Side-chain replacements in a minibinder designed against RefZ

The surface covered by the binder was a largely helical face of RefZ, the forespore capture DNA-binding protein of Bacillaceae, on which hydrophobic and aromatic side chains lay among charged ones. The 71-residue binder met this face with two helices and the loop joining them.

Target sequence: MVESRVQKKPKERIKQAALDLFYYQGFHSTTVRQIAQRAGVNPAMISYYFKGKRGLLEQLMVQFYEEYFNVIEQHQADDMDQGQLTPYQRLLSTLSASFNYLFEHYQMTRFIYRELTIDSTLIREIMTVYLGKEKYYYITLLEELKQAGTLRSNDVEMITLQLLNTLYMPFLQPQMIRKVYYIEPHSDEFKQRYLEQLNFFVENCCR

Starting binder sequence: DDDDDSEEEVLLRIFRSMLSFAEFMARLARHRSGAAAGATLRQAREYLRDNRGTFRAGFRVYRRRRRRSSS

Backbone model:
């Protein structure tokens, strides 16, 4: 069930309108007036809630990552309480949770990774803080495998870099997937096939 | 003014997220032993160090808002 589906408040309507416009026409081409018109609100409300389109983007990014890490952290917290997963199983479970979240939030995932070059100190800081957090979550999981003697390579940092870049690839190059591989990248078929290959990647990093 | 308030809200949320990460890593370390627990805590410290500028900016916002609510 979508939380705000039936009775969306002005703030949520503004967020959805901005996401749609940023995704379809880009951040720089989108104006506050366009967002207000699409959301059915007075432009002054965008200044009131978000202090303009940059503040709106910043809040969308923070919300996206807060939800992302809530999923990852809750997933790992459940394992800590039960203690039944091996380090290998925990890594695969976390990777699946990450991919499922990114896929379920396809438009925002696509926008963030397409627009990493927005020249703003605060936006760059947001990206650095959250991507760093993601990096250390995965390093922690891979270090467990290293200490267990399971990894073929001792270079946990490079394994993390390659794994995370492989995780992100479908959101960076959807037209290549669609036009060269003839698969709809935003489909259940692609999702399941790609996740299986992510799991295989991890398997190949292990003895 | 308005821009400062919006930026402060973002910085405060980031600051809280960094603290939440450190708390999670401390909890995780308690479920580990020996070298693994030490490595987990070291990784949390490295993360905070890597982001120390943003952390300090967020802490300044947090401290200022606490003083306002106390007065």
């Amino acid at each position: 069930m979508v939380e705000s589906r039936v009775q969306k408040k002005p703030k949520e309507r503004i967020k959805q309108a901005a996401l749609d416009l940023f995704y379809y026409q880009g951040f720089h081409s989108t104006t506050v007036r366009q967002i207000a018109q699409r959301a059915g609100v007075n432009p002054a409300m965008i200044s009131y809630y978000f202090k303009g389109k940059r503040g709106l983007l910043e809040q969308l990014m923070v919300q996206f990552y807060e939800e992302y890490f809530n999923v990852i952290e809750q997933h790992q917290a459940d394992d800590m309480d039960q203690g039944q997963l091996t380090p290998y199983q925990r890594l695969l479970s976390t990777l699946s949770a990450s991919f499922n979240y990114l896929f379920e939030h396809y438009q925002m995932t696509r926008f963030i990774y397409r627009e990493l070059t927005i020249d703003s100190t605060l936006i760059r800081e947001i990206m650095t803080v959250y991507l760093g957090k993601e990096k250390y979550y995965y390093i922690t999981l891979l270090e467990e495998l290293k200490q267990a003697g399971t990894l073929r390579s001792n270079d946990v940092e490079m394994i993390t870099l390659q794994l995370l870049n492989t995780l992100y690839m479908p959101f960076l190059q959807p037209q290549m997937i669609r036009k060269v591989y003839y698969i709809e990248p935003h489909s259940d078929e692609f999702k399941q096939r790609y996740l299986e290959q992510l799991n295989f990647f991890v398997e190949n990093c292990c003895r | 003014d308005d821009d400062d308030d919006s930026e402060e809200e973002v910085l405060l949320r980031i600051f809280r997220s960094m603290l939440s990460f450190a708390e999670f890593m401390a909890r995780l370390a308690r479920h580990r032993s020996g070298a693994a627990a030490g490595a987990t805590l070291r990784q949390a410290r490295e993360y905070l160090r890597d982001n120390r500028g943003t952390f300090r900016a967020g802490f300044r916002v947090y401290r200022r808002r606490r003083r306002r609510s106390s007065s």

All structures and binding effects described here were computed, and none was measured. Each mutant was made from the baseline, meaning the best design up to that point, and compared with it.

The predicted effect of S17E, F21L, D50Y and N51Q on binding was strongly detrimental, and no reliable complex was obtained. On the binder's first helix, S17 had hydrogen-bonded to target K133 and F21 had rested against target K133, Y136 and Y137. On the second, D50 had hydrogen-bonded to target Y136 and N51 had touched target V129. Loss of the F21 ring was one plausible cause, but the replacements could not be separated.

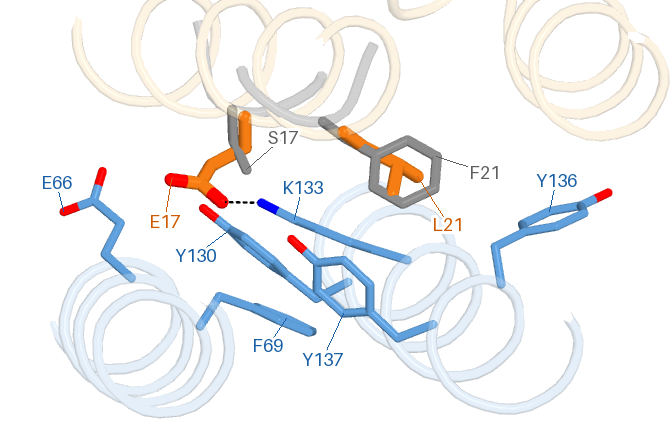
Binder replacements S17E and F21L near target Y130, K133, Y136 and Y137, with old side chains in gray, new ones in orange and target residues in blue. These views use one predicted model apiece and draw its polar contacts as dashes; the text counts only contacts that most of the models share.

The sequence containing D3W, I14R, L28F and R32N was predicted to bind far more loosely and had no dependable placement. Binder D3 had only grazed the target, whereas L28 had contacted target M80 and loop residue R32 had paired with target E144. I14R put a charge where the first helix had met the hydrophobic target residues I126 and V129, which may have been costly.

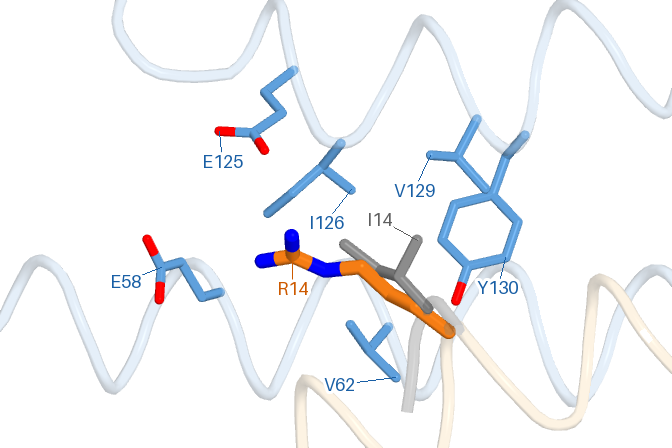
Binder replacement I14R near target I126, V129 and Y130.

A36L, compared with the baseline, was predicted to enhance affinity. This second-helix alanine had scarcely reached target Q147, while leucine lay against target E143, E144 and Q147, probably covering the nonpolar stems of these polar side chains. Binder L28 and R32 gained contacts with target T140 as Q43 lost its hydrogen bond there, and binder E46 gained a hydrogen bond to target Y136. This mutant became the baseline.

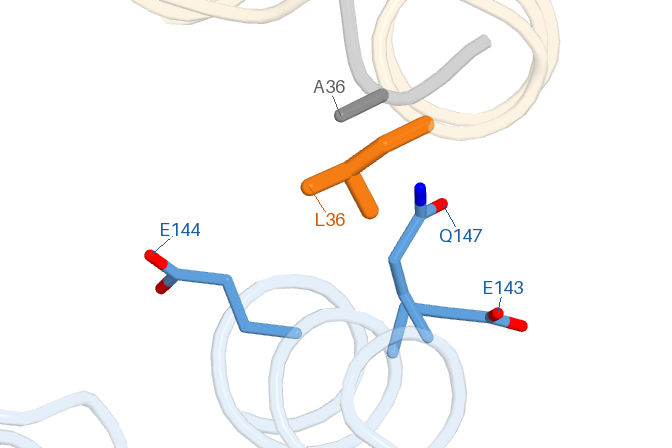
Binder replacement A36L near target E143, E144 and Q147.

Taken alone, Y47Q was predicted to weaken binding greatly, leaving no credible complex. From the second helix, the tyrosine had lain across target G132, K133 and Y136 and hydrogen-bonded to the backbone of target V129. Glutamine can also form hydrogen bonds, but presumably could not replace the broad, flat ring.

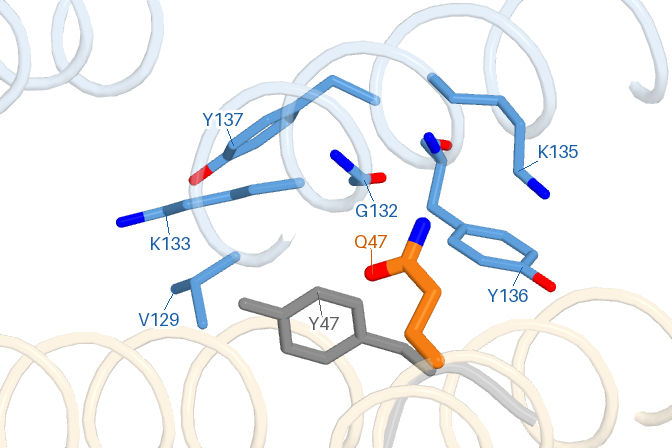
Binder replacement Y47Q near target V129, G132, K133 and Y136.

For D2W, R13Q, S17R and L36Y, the predicted outcome was a large loss of affinity, with the binder's position unresolved. Binder D2 had made no lasting contact. R13Q removed the charge that had paired with target E66, S17R put a long cation where serine had bonded to target K133, and L36Y enlarged the side chain beside target E144. Any of these might have contributed.

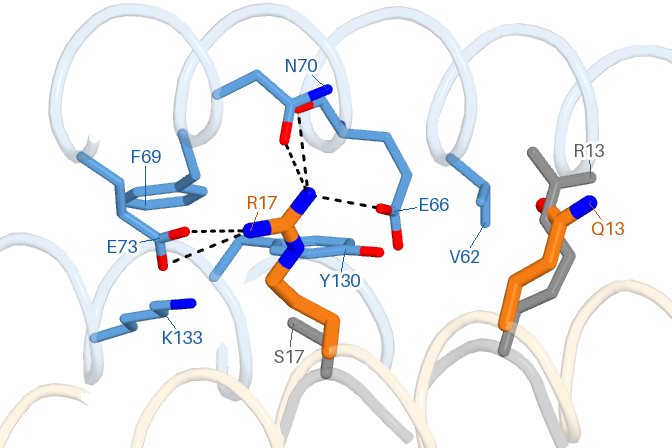
Binder replacements S17R and R13Q near target V62, E66, Y130 and K133.

The computed effect of Q43T on binding was roughly neutral. On the second helix, glutamine had touched target Y136 and I139, and the shorter threonine kept only Y136. Binder M25 gained contact with target Y137, while the L28 contact with target T140 and the E46 hydrogen bond disappeared. The position appeared tolerant, and the baseline was retained.

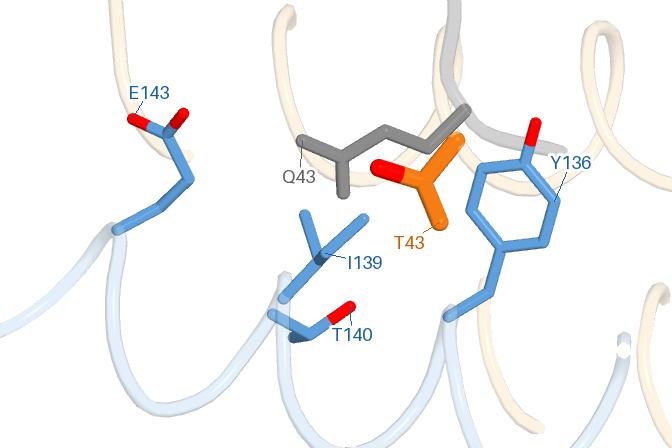
Binder replacement Q43T near target Y136, I139 and T140.

The mutant containing L28I, H31R, R32Q and Q43Y was predicted to bind about as tightly as the baseline. Binder Y43 added packing and a hydrogen bond with target E143, and R31 formed a salt bridge to target D81 as R27 lost its own. Binder I28 kept target M80 but not T140, and Q32 gave up the salt bridge to target E144. Gains and losses may have cancelled, and the mutant was not carried forward.

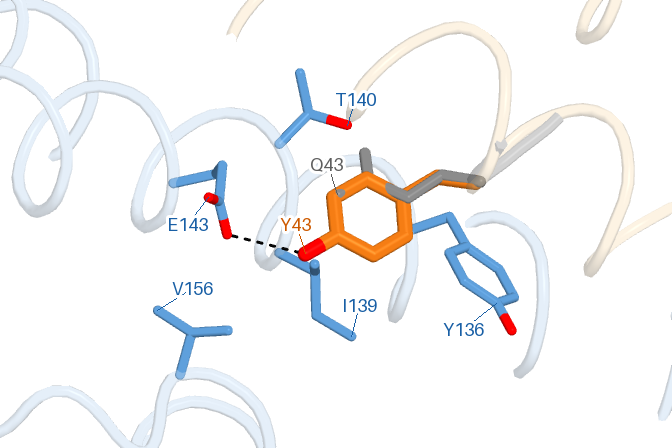
Binder replacement Q43Y near target Y136, I139 and E143.

D3E, M18W, Y47L and T54Q together were predicted to reduce affinity sharply, and no trustworthy model of the complex emerged. Binder D3 had been free of stable contacts, but M18 and T54, on different helices, had both touched target V129. Larger residues may have crowded that site, and position 47 again lost its ring.

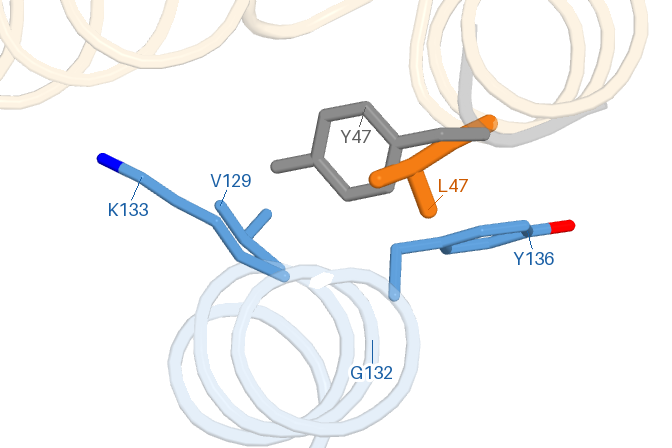
Binder replacement Y47L near target V129, G132, K133 and Y136.

Taken as a set, I14V, F21Y, F24V and R27Y were expected to give much weaker binding, and the binder could not be placed with confidence. All lay on the first helix. The valines shortened side chains that had covered target I126 and V129 (I14) and target Q76, M80 and Y137 (F24). F21Y added a hydroxyl near target Y136 and Y137, and R27Y removed the charge paired with target D81. Reduced hydrophobic packing was a possible explanation.

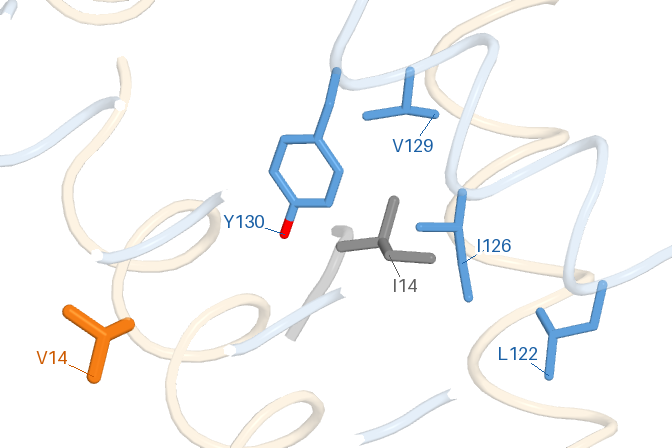
Binder replacement I14V near target I126 and V129.

For F24M, the predicted outcome was a large loss of affinity. Methionine kept target Q76 and Y137 and reached target E73, but no longer touched target M80. Binder R27 lost its salt bridge, L28 left target T140, and R32 approached the like-charged target R90. The rigid ring thus seemed to seat this end of the helix in a way that a flexible hydrophobic chain could not.

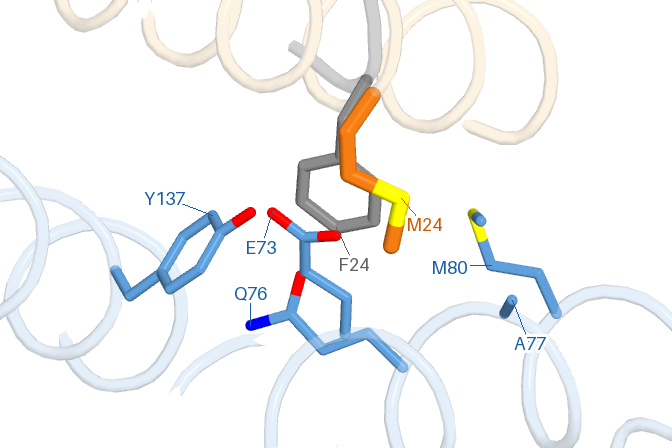
Binder replacement F24M near target E73, Q76, M80 and Y137.

The modelled effect of D3N, R13V, M25N and R32L on binding was highly detrimental. Binder V13 still touched target V62, but the salt bridge to target E66 was gone, and N25 and L32 only brushed target T140 and E144, respectively. Binder V10 also lost target L122 and I126, and S17 lost target Y130. New hydrogen bonds from binder N3 to target K51 and from S17 to target E66 apparently did not compensate.

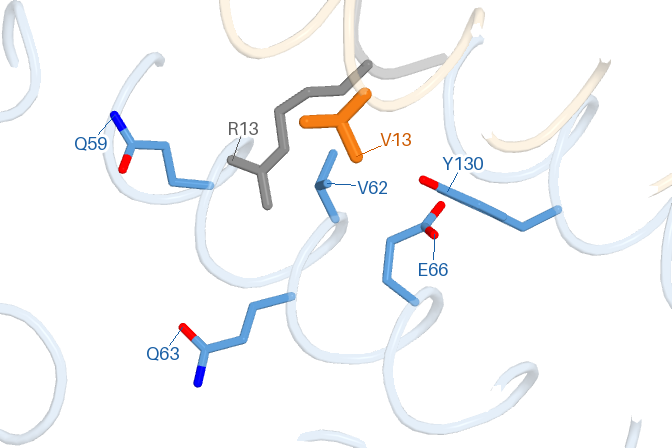
Binder replacement R13V near target V62 and E66.

The sequence containing E7L, V10Y, R27W and H31W was predicted to bind much more loosely, with no well-defined complex. Early in the first helix, E7 had touched target L122 and V10 had nestled against target E58, L122 and I126. At its far end, R27 and H31 had both contacted target M80. The large aromatic residues may not have fitted these sites.

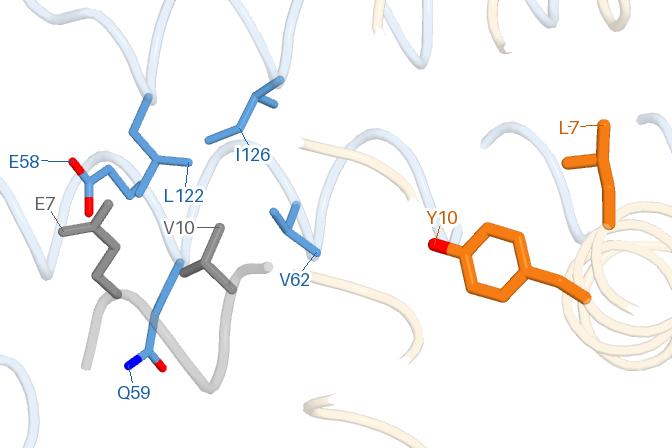
Binder replacements V10Y and E7L near target E58, L122 and I126.

R13K, R27F, H31N and R32Q, relative to the baseline, were predicted to lower affinity greatly, and the binding geometry was uncertain. Lysine kept the charge that binder R13 had offered target E66, though with less reach. The other replacements altered residues that had contacted target M80, D81 and E144. R32Q had already appeared in a neutral mutant, but the contacts did not identify a cause.

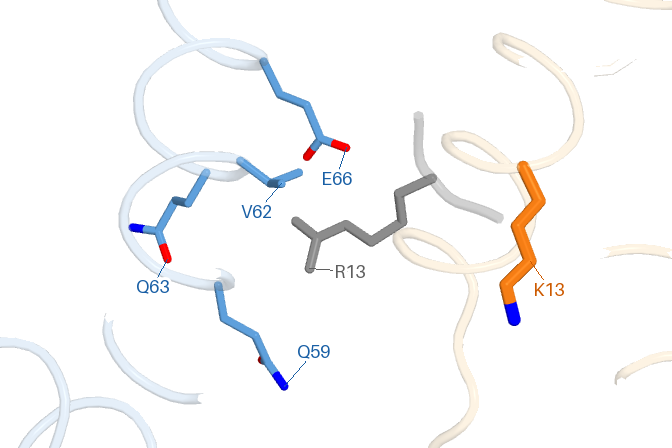
Binder replacement R13K near target V62 and E66.

By itself, Y47F was expected to leave binding about as tight as that of the baseline. Phenylalanine lost the hydrogen bond to the target V129 backbone but lay against target V129, G132, K133 and Y136. Together with Y47Q, this suggested that the ring mattered and the hydroxyl was dispensable. The baseline kept its tyrosine.

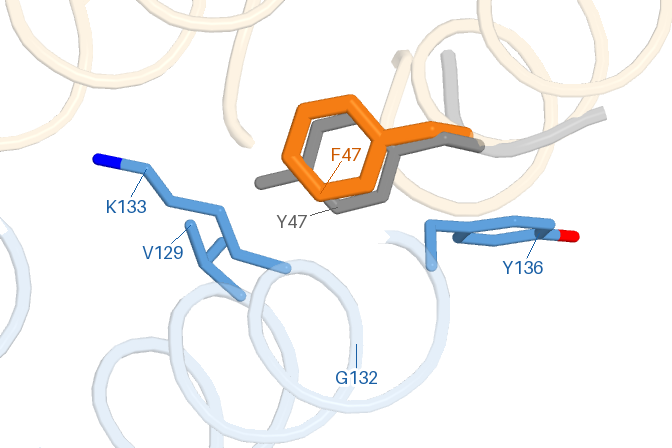
Binder replacement Y47F near target V129, G132, K133 and Y136.

For D5S, R32Q, Q43H and D50E, the predicted outcome was a gain of affinity. On the second helix, D50 had been only marginally in contact with target Y136, whereas the longer glutamate packed against it, hydrogen-bonded to it and formed a salt bridge with target K135. Binder Q32 exchanged the salt bridge to target E144 for a hydrogen bond, H43 kept target Y136 and I139, and S5 made no persistent contact. The L28 contact with target T140 and the E46 hydrogen bond were lost. D50E offered the clearest rationale, but was not tested alone. This mutant became the baseline.

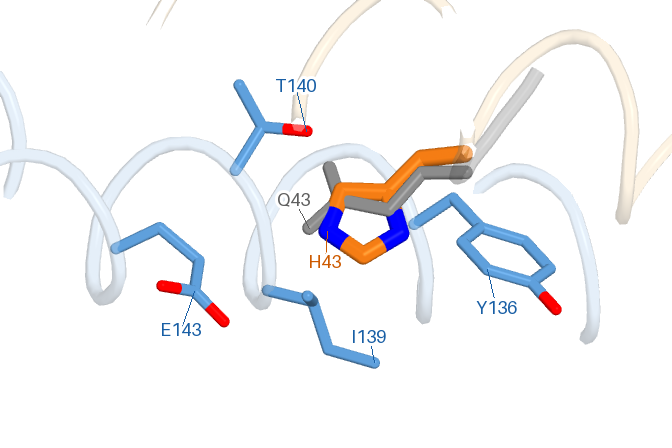
Binder replacement Q43H near target Y136, I139 and T140.

The predicted effect of D2F, E7V, L28E and E46K on binding was detrimental. Binder F2 stayed off the target, while V7 and K46 kept their contacts with target L122 and Y136, respectively. At the end of the first helix, position 28 lost target M80 and brought a negative charge near target E144, a likely source of repulsion. Binder F24 also left M80, and hydrogen bonds from binder S17 to target K133 and from S20 to target E73 were lost. The baseline was retained.

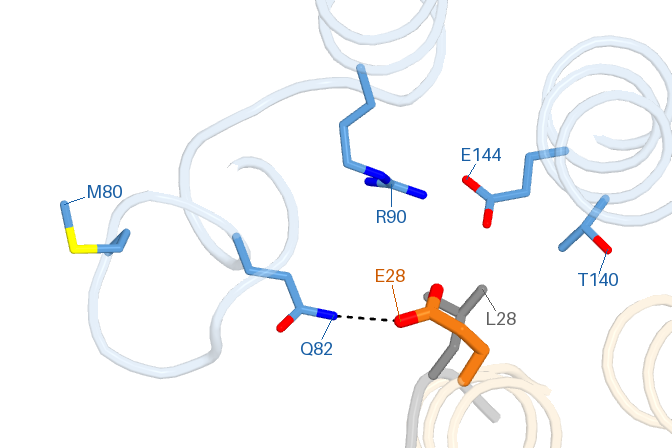
Binder replacement L28E near target M80, T140 and E144.

The best design overall carried D5S, R32Q, A36L, Q43H and D50E. It was predicted to bind better than the starting design, and its interface was modelled with confidence.

Final binder sequence: DDDDSSEEEVLLRIFRSMLSFAEFMARLARHQSGALAGATLRHAREYLRENRGTFRAGFRVYRRRRRRSSS

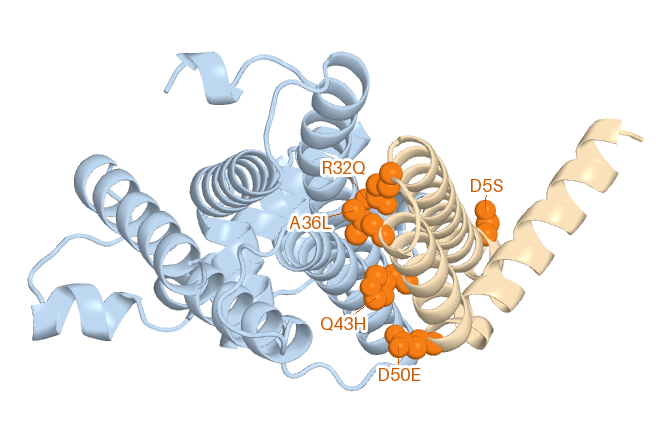
The final complex, with the target in pale blue, the binder in pale orange and side chains that differ from the start as orange spheres.

On the evidence of single replacements, the predictions favored phenylalanine over methionine at binder position 24, against target M80 and Y137, and an aromatic ring at 47, across target G132, K133 and Y136. They also favored leucine over alanine at 36, beside target E143 and E144, while position 43 appeared permissive. Combined replacements gave weaker support for compact hydrophobic residues at binder positions 10 and 14, facing target L122, I126 and V129, and for keeping R13 opposite target E66, a small polar residue at 17 and phenylalanine at 21. Glutamate at 50, within reach of target K135, was similarly favored only as part of a group. The changes to avoid were loss of the rings at binder positions 24 and 47 and, more tentatively, added charge or bulk against the hydrophobic patch around target V129 and an acidic residue at binder position 28, near target E144.